Designing a minibinder against a cyanobacterial histidine kinase

The target was a histidine kinase from Cyanobacteriota, possibly a single domain of it: MSIPCQIVVEGNPAIIYASRNGAPDKVRRILKPFLGKFCQEREAAGEYHDTPECLVAQIVVRFGFEICEDDFSNLKVSMTYDPNAEYIYSVESDLTVQVWIPEEEYRQNPALGLKGCRLLPEEGWKID

The starting binder was: SRLRAILDGEGFTEAEVKERVRKGKAKAVEFMEVFFENGQFKSDRKFVRHLVALYRRSKNKNYRQLGDDIEAIYERMMQ

Modelled complex:
């Protein structure tokens, strides 16, 4: 069963879409350890100015292989929210991740983004 | 990890690796273009750097060559 999702990063307008494997269990198992490592690497390098830009790039590279399992073909990046997303993950500046479920308002007007979604507070997480 | 095993070609024939490299190259070019053309993302160089590093660490020569090819394509795009 295909479960599409989107990932958005605070501070950058890119919207990363994955056409499958987007349920919270799978995304958390991949994204949580990656974000922990990303944070450690940024601190060790002393790089603070372009964190959202780096994060978007690295999510596409590393997460795309792991979340899609076969290649990049199930991943895309755009400025436009996709009405078919079943989950949206928002990565905050402190690398906390919140999980959202699109509702009917979003499906009728995806340009609403997270305003058309319901927060799932129990599904979110912080970096280790 | 599973990603490292895939990129080292474990469990794949030579033909299967070459097909994955072909598809991966086409998709990487697509992403480079998306990032490059959308300057507000500011992620094009970072995408190329990390992807090339990932491929260049592979035990498989086809994936290492892919890394080199991607870097060359990006350098030409920037001219």
């Amino acid at each position: 069963m295909s479960i599409p999702c989107q990932i958005v990063v605070e501070g950058n307008p890119a919207i990363i879409y994955a056409s499958r494997n987007g349920a919270p269990d799978k995304v958390r198992r991949i994204l949580k350890p990656f974000l922990g490592k990303f944070c450690q690497e940024r601190e060790a390098a002393g790089e603070y100015h372009d964190t959202p830009e780096c994060l978007v790039a690295q999510i596409v590279v590393r997460f795309g292989f792991e979340i899609c399992e076969d290649d990049f073909s199930n991943l895309k990046v755009s400025m436009t929210y996709d009405p078919n997303a079943e989950y949206i993950y928002s990565v905050e500046s402190d690398l906390t991740v919140q999980v959202w479920i699109p509702e009917e308002e979003y499906r009728q007007n995806p340009a609403l983004g997270l305003k058309g979604c319901r927060l799932l507070p129990e599904e979110g997480w912080k970096i280790d | 990890s599973r990603l490292r095993a895939i990129l080292d070609g474990e469990g794949f024939t030579e033909a299967e690796v070459k097909e994955r490299v072909r598809k991966g190259k086409a998709k990487a070019v697509e992403f480079m273009e998306v990032f490059f053309e959308n300057g507000q993302f500011k992620s094009d160089r970072k995408f190329v750097r990390h992807l090339v590093a990932l491929y260049r660490r592979s035990k498989n020569k086809n994936y290492r060559q892919l890394g080199d090819d991607i870097e060359a394509i990006y350098e030409r795009m920037m001219q």

Every gain, loss or lack of change described here, like every structure, was computed rather than measured.

Round 1. Assessment of L7I+L51Y placed it far below the baseline, here the starting design, in predicted binding. Binder L7, on helix 1, had rested against target F65, and binder L51, on helix 3, against target V61. The variant could not be placed reliably on the target, so its contacts were unknown. A bulky, partly polar tyrosine may have fitted poorly where leucine had sat.

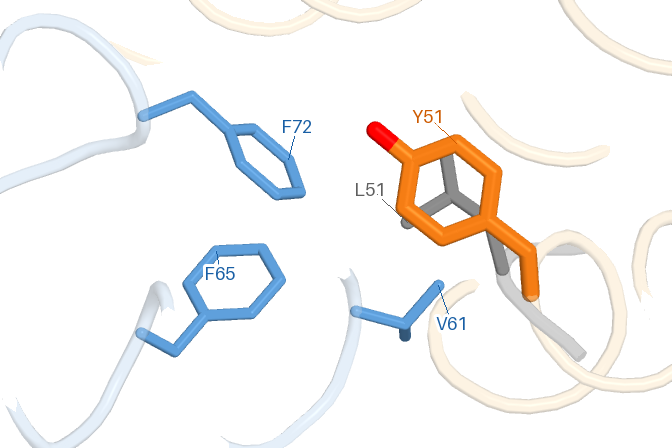
L51Y overlaid on the baseline pose near target V61, F65 and F72, with the old side chain gray, the new one orange and target residues blue. In every panel, a dashed line is a polar contact in that particular model; the description keeps to bonds found in a majority of the models.

Round 2. Against the target, F31H+F47L+L51V was predicted to perform far worse than the baseline. Binder F31, on helix 2, had lain among target V60, F72, L75, K76 and V77, while F47 and L51 of binder helix 3 together covered target V60 and V61. No dependable pose emerged. Shrinking all three side chains and making one polar probably removed too much hydrophobic surface.

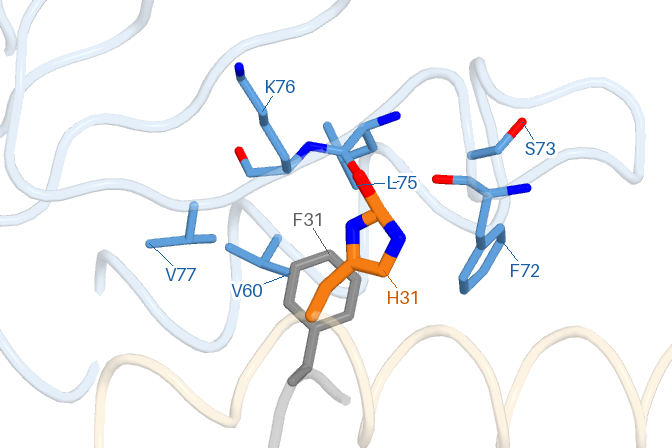
F31H beside target V60, F72, L75 and V77.

Round 3. After L3F+K27F+F35K, the binder showed a large loss in predicted affinity. Binder L3, on helix 1, had touched target F65. On binder helix 2, K27 had hydrogen-bonded to the backbone of target L75, and F35 had covered target V56 and V77. The new arrangement was uncertain, but a phenylalanine side chain cannot make that bond, and lysine is a poor partner for valines.

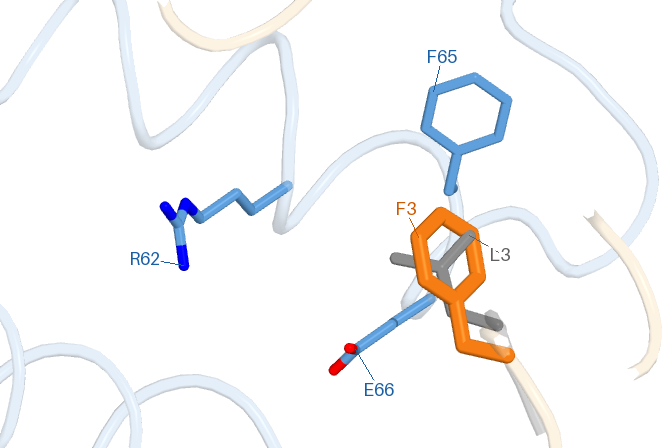
L3F overlaid on the baseline pose near target R62, F65 and E66.

Round 4. Modelling put I6L+R20L+L54D far below the baseline. Binder L6, on helix 1, gained contact with target F65, and binder L20, on helix 2, stayed beside target D70 without arginine's complementary charge. On helix 3, binder D54 traded packing against target F65 for a salt bridge to target R62. The binder shifted, and its F41 lost a backbone hydrogen bond to target N12. The new salt bridge evidently did not offset the other changes.

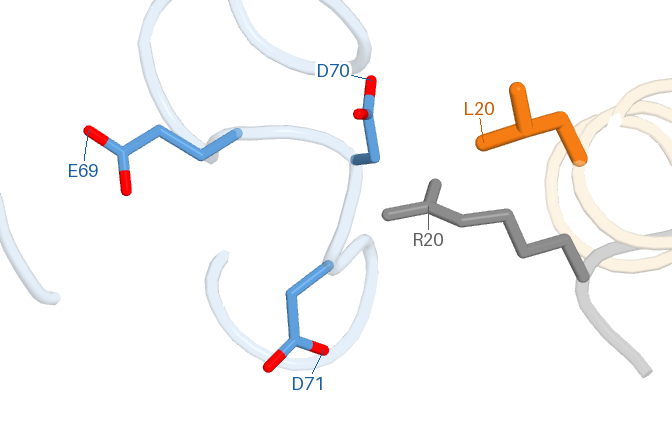
R20L beside target E69, D70 and D71.

Round 5. The S43E+K46R+L54D form performed far worse than the baseline in the predictions. Along binder helix 3, S43 had bonded to the backbone of target E53, K46 had paired with target D50, and L54 had touched target F65. Without a trustworthy pose the cause remained open, though negative charges beside an acidic residue and an aromatic ring were plausible liabilities.

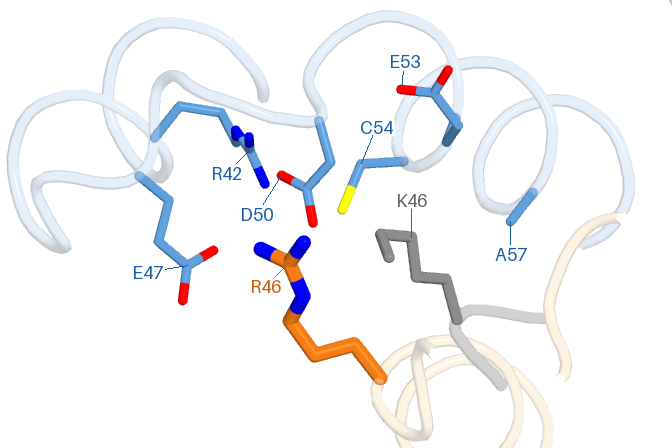
K46R overlaid on the baseline pose near target D50, E53 and C54.

Round 6. After I6V+F31I+K42R, the binder gained predicted affinity over the baseline. Binder V6 reached target D70, where isoleucine had held no steady contact, and binder R42, on helix 3, stayed against target E53. Binder I31 kept target V60 and V77 but gave up the ring's other partners, suggesting that a smaller hydrophobic side chain sufficed. The hydrogen bond to target N12 passed from binder F41 to Q40 in the binder's loop. All three mutations were carried forward, with none individually creditable.

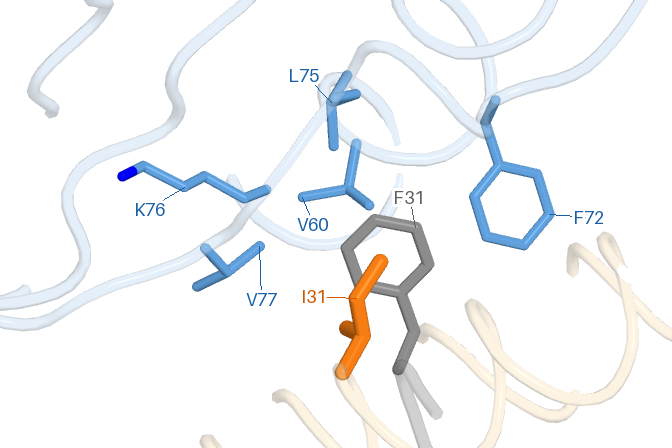
F31I beside target V60, F72, L75 and V77.

Round 7. Evaluation of V6I+R20G+S43F left it far below the new baseline in predicted binding. Binder V6 and R20 had both engaged target D70, the arginine through a salt bridge, and binder S43 had by now been bonding to target N12. The variant had no reliable placement. Glycine and phenylalanine could not supply those polar side-chain interactions, and glycine may also have loosened helix 2.

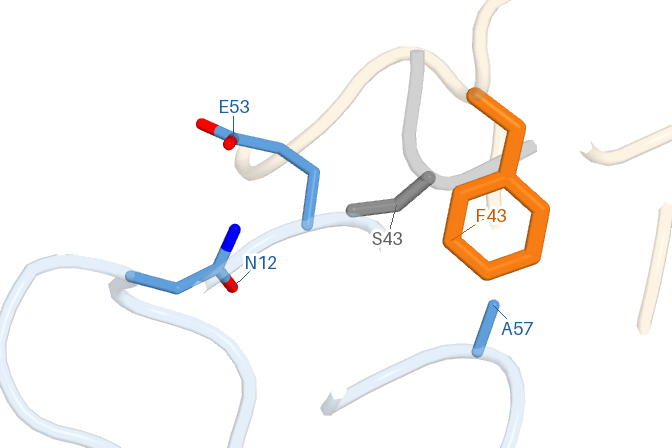
S43F overlaid on the baseline pose near target N12, E53 and A57.

Round 8. Against the target, K27L+F35L+L51A was computed to fare far worse than the baseline. The mutations removed the amine that had bonded to the backbone of target L75, the ring over target V56 and V77, and most of the side chain meeting target V61, F65 and F72. No convincing complex was found, perhaps because several anchors were weakened together.

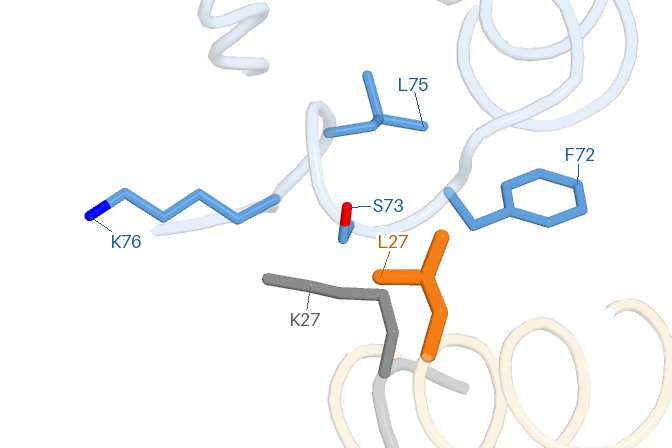
K27L beside target F72, S73, L75 and K76.

Round 9. With A28R+E30R, predicted affinity fell far below that of the baseline. Both positions lay on binder helix 2, where A28 had no steady partner and E30 only grazed target K76. Those sparse contacts did not explain the loss, and the variant offered no reliable pose to inspect.

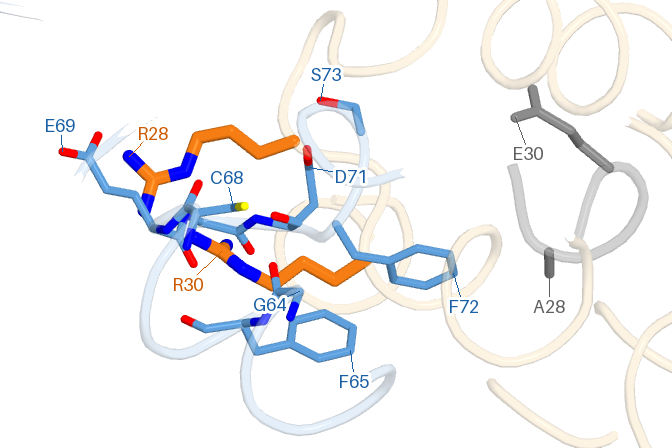
A28R+E30R overlaid on the baseline pose near target F65, E69, D70 and F72.

Round 10. The calculations ranked R2W+A28F+R42Y far below the baseline. On helix 1, binder R2 had formed a salt bridge with target D70, whereas tryptophan leaned on target R62 in a shifted pose. Binder F28 merely brushed target F65, and binder Y42 lost arginine's contact with target E53. The added aromatic surface seemed a poor exchange for two arginines beside acidic residues.

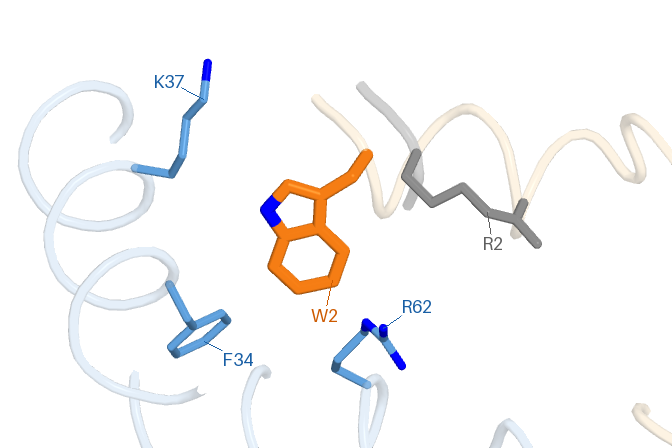
R2W near target F34, K37 and R62, with the old binder overlaid on the new pose.

Round 11. The E37Q+S43T form was predicted to perform better than the baseline. Binder T43 kept serine's hydrogen bond to target N12 and added packing against target E53 and V56, plausibly through its extra methyl group. Binder position 37, on helix 2, had no steady contact before or after, although removing its charge could have contributed. Some packing against target F65 and F72 was lost elsewhere, but both mutations entered the baseline.

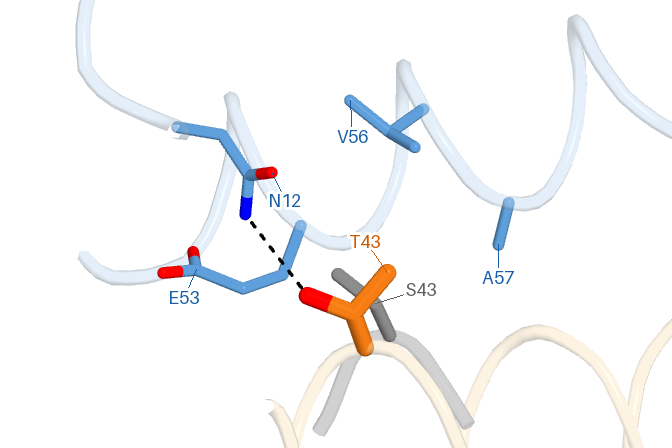
S43T beside target N12, E53, V56 and A57.

Round 12. After G24A+K46H+A53K, the binder showed a gain in computed affinity. Binder A24, on helix 2, touched target F72 where glycine had made no steady contact, and alanine may also have stabilized the helix. Binder H46 gave up lysine's salt bridge to target D50 and lay against target E53 and C54, while binder position 53, on helix 3, remained without a partner. Binder R20 and K27 gained hydrogen bonds to the backbone of target E69 and F72, respectively, although binder R2 lost its salt bridge. All three mutations were kept.

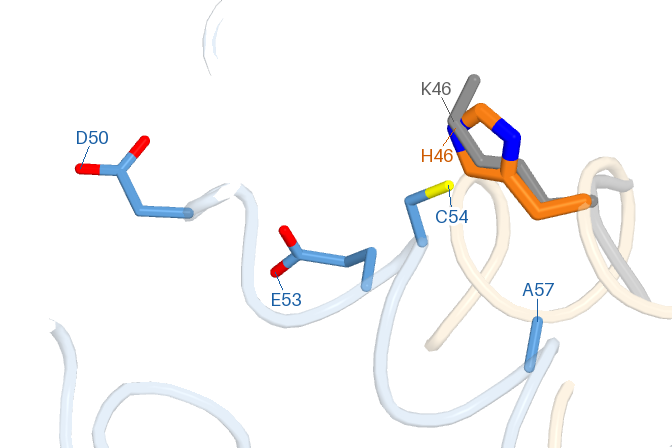
K46H beside target D50, E53, C54 and A57.

Round 13. Modelling placed L3I+Q40M+L54I below the baseline. Binder position 3 moved from target I67 to F65 and E66, and binder I54 kept target F65 but lost E66. Binder M40 spread over target P13, A14 and M79 at the cost of glutamine's hydrogen bond to target N12. Binder R20 also lost its bond to target E69, so the new packing may not have repaid the lost polar contacts.

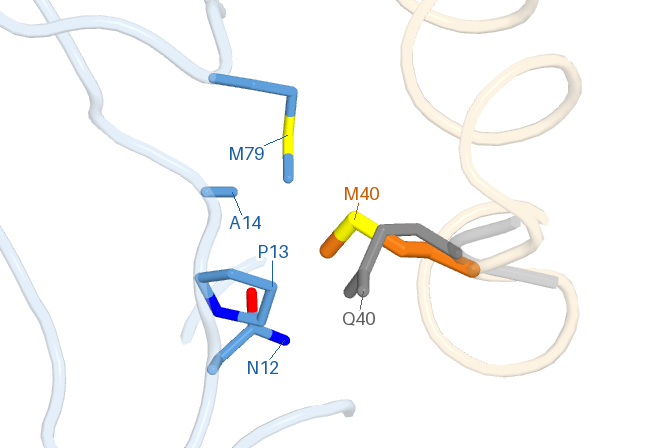
Q40M beside target N12, P13, A14 and M79.

Round 14. Against the target, A24S+L51I+Y55A was expected to do far worse than the baseline. Binder A24 had met target F72, binder L51 target V61 and F65, and binder Y55, on helix 3, target F65 as well. The variant's position could not be established. Adding a hydroxyl, moving a branch and deleting a ring probably spoiled the fit around these hydrophobic residues.

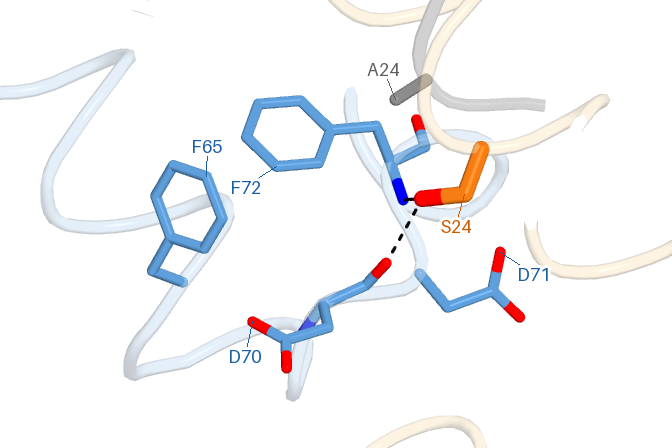
A24S beside target F65, D70, D71 and F72.

Round 15. After L7K+K27L+N38D, the binder suffered a large loss in predicted affinity. Binder L7 had touched target E66, and binder N38, on helix 2, target M79, but neither replacement held a steady contact. In a shifted pose, binder L27 sat against target V60, F72 and L75 without lysine's hydrogen bonds to the backbone of the latter two. Hydrophobic contact may have been an inadequate substitute for those bonds.

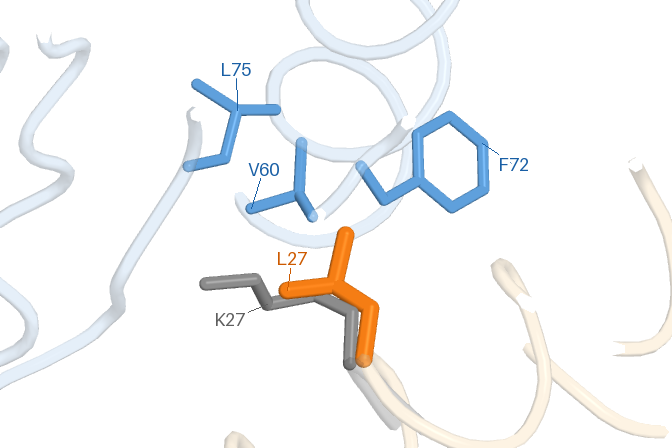
K27L near target V60, F72 and L75, with the old binder overlaid on the new pose.

Round 16. Assessment of R42K+L51R put it far below the baseline in predicted binding. Binder K42 stayed against target E53, as arginine had, while binder R51 left target V61 and F65 for F72. Binder K27 and A28 also lost touch with target F65. Since the swap at 42 preserved both charge and contact, putting a charge into the hydrophobic patch was the likelier cause.

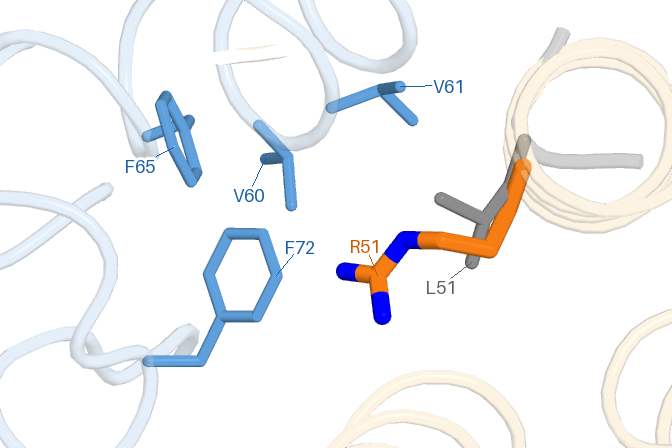
L51R beside target V60, V61, F65 and F72.

Round 17. The K27L+F35Y form performed far worse than the baseline in the calculations. Binder L27 touched target V60 and L75, again without the backbone hydrogen bonds. Binder Y35 left target V56 and V77 to bond with target N12 and rest on target P13. The pose shifted, and binder I31 lost target F65 and L75. Either the missing amine or the added hydroxyl could have displaced the binder.

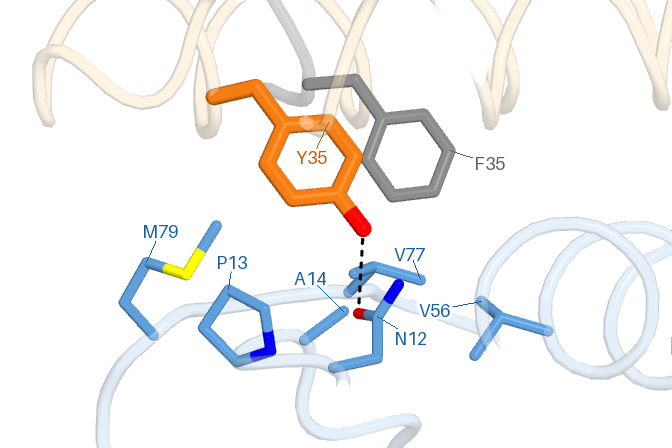
F35Y beside target N12, P13, V56 and V77.

Round 18. After L7A+F35V+F47M, predicted affinity dropped far below that of the baseline. Binder L7 had contacted target E66, binder F35 target V56 and V77, and binder F47 target A57, V60, V61 and F65. No dependable pose remained. All the replacements were nonpolar, which suggested that size and shape mattered as well as hydrophobicity.

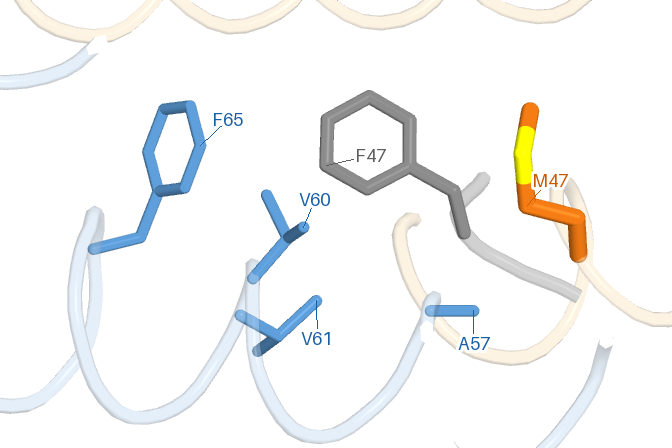
F47M overlaid on the baseline pose near target A57, V60, V61 and F65.

The best design was that of round 12, carrying I6V+G24A+F31I+E37Q+K42R+S43T+K46H+A53K. It was predicted to bind far better than the start, with a confidently modelled interface. Its sequence was: SRLRAVLDGEGFTEAEVKERVRKAKAKAVEIMEVFFQNGQFRTDRHFVRHLVKLYRRSKNKNYRQLGDDIEAIYERMMQ

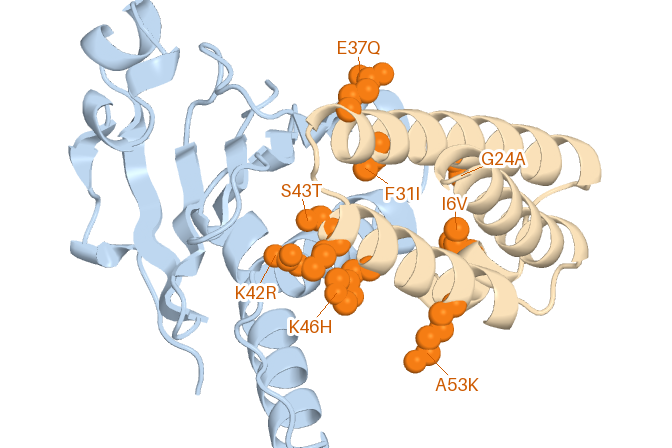
The final complex, with the target pale blue, the binder pale orange and side chains that differ from the start as orange spheres.

The predictions favored a closely fitted hydrophobic face on binder helices 2 and 3, covering target V56, V60, V61, F65, F72, L75 and V77. Binder I31, F35, F47 and L51 formed its center, with A24, A28, V34, L54 and Y55 around them and L3 and L7 contributing from helix 1. The preferred combination had phenylalanines at 35 and 47, leucine at 51, isoleucine at 31 and a small alanine at 24. Because mutations always came in groups, each individual preference remained an inference.

Around that face, the predictions favored well-placed polar groups. Binder K27 bonded to the backbone of target F72 and L75, and binder R20 to that of target E69. Binder Q40 and T43 both bonded to target N12, binder H50 bonded to target Q58, and binder R42 and H46 lay against target E53.

Every variant that replaced binder K27, F35, F47 or L51 was predicted to be far worse, as were those with aspartate at 54, glutamate or phenylalanine at 43, or no arginine at 20. The predictions thus favored keeping charge out of the hydrophobic center, preserving the shapes at 35, 47 and 51, and declining to trade the surrounding hydrogen bonds for extra nonpolar contact.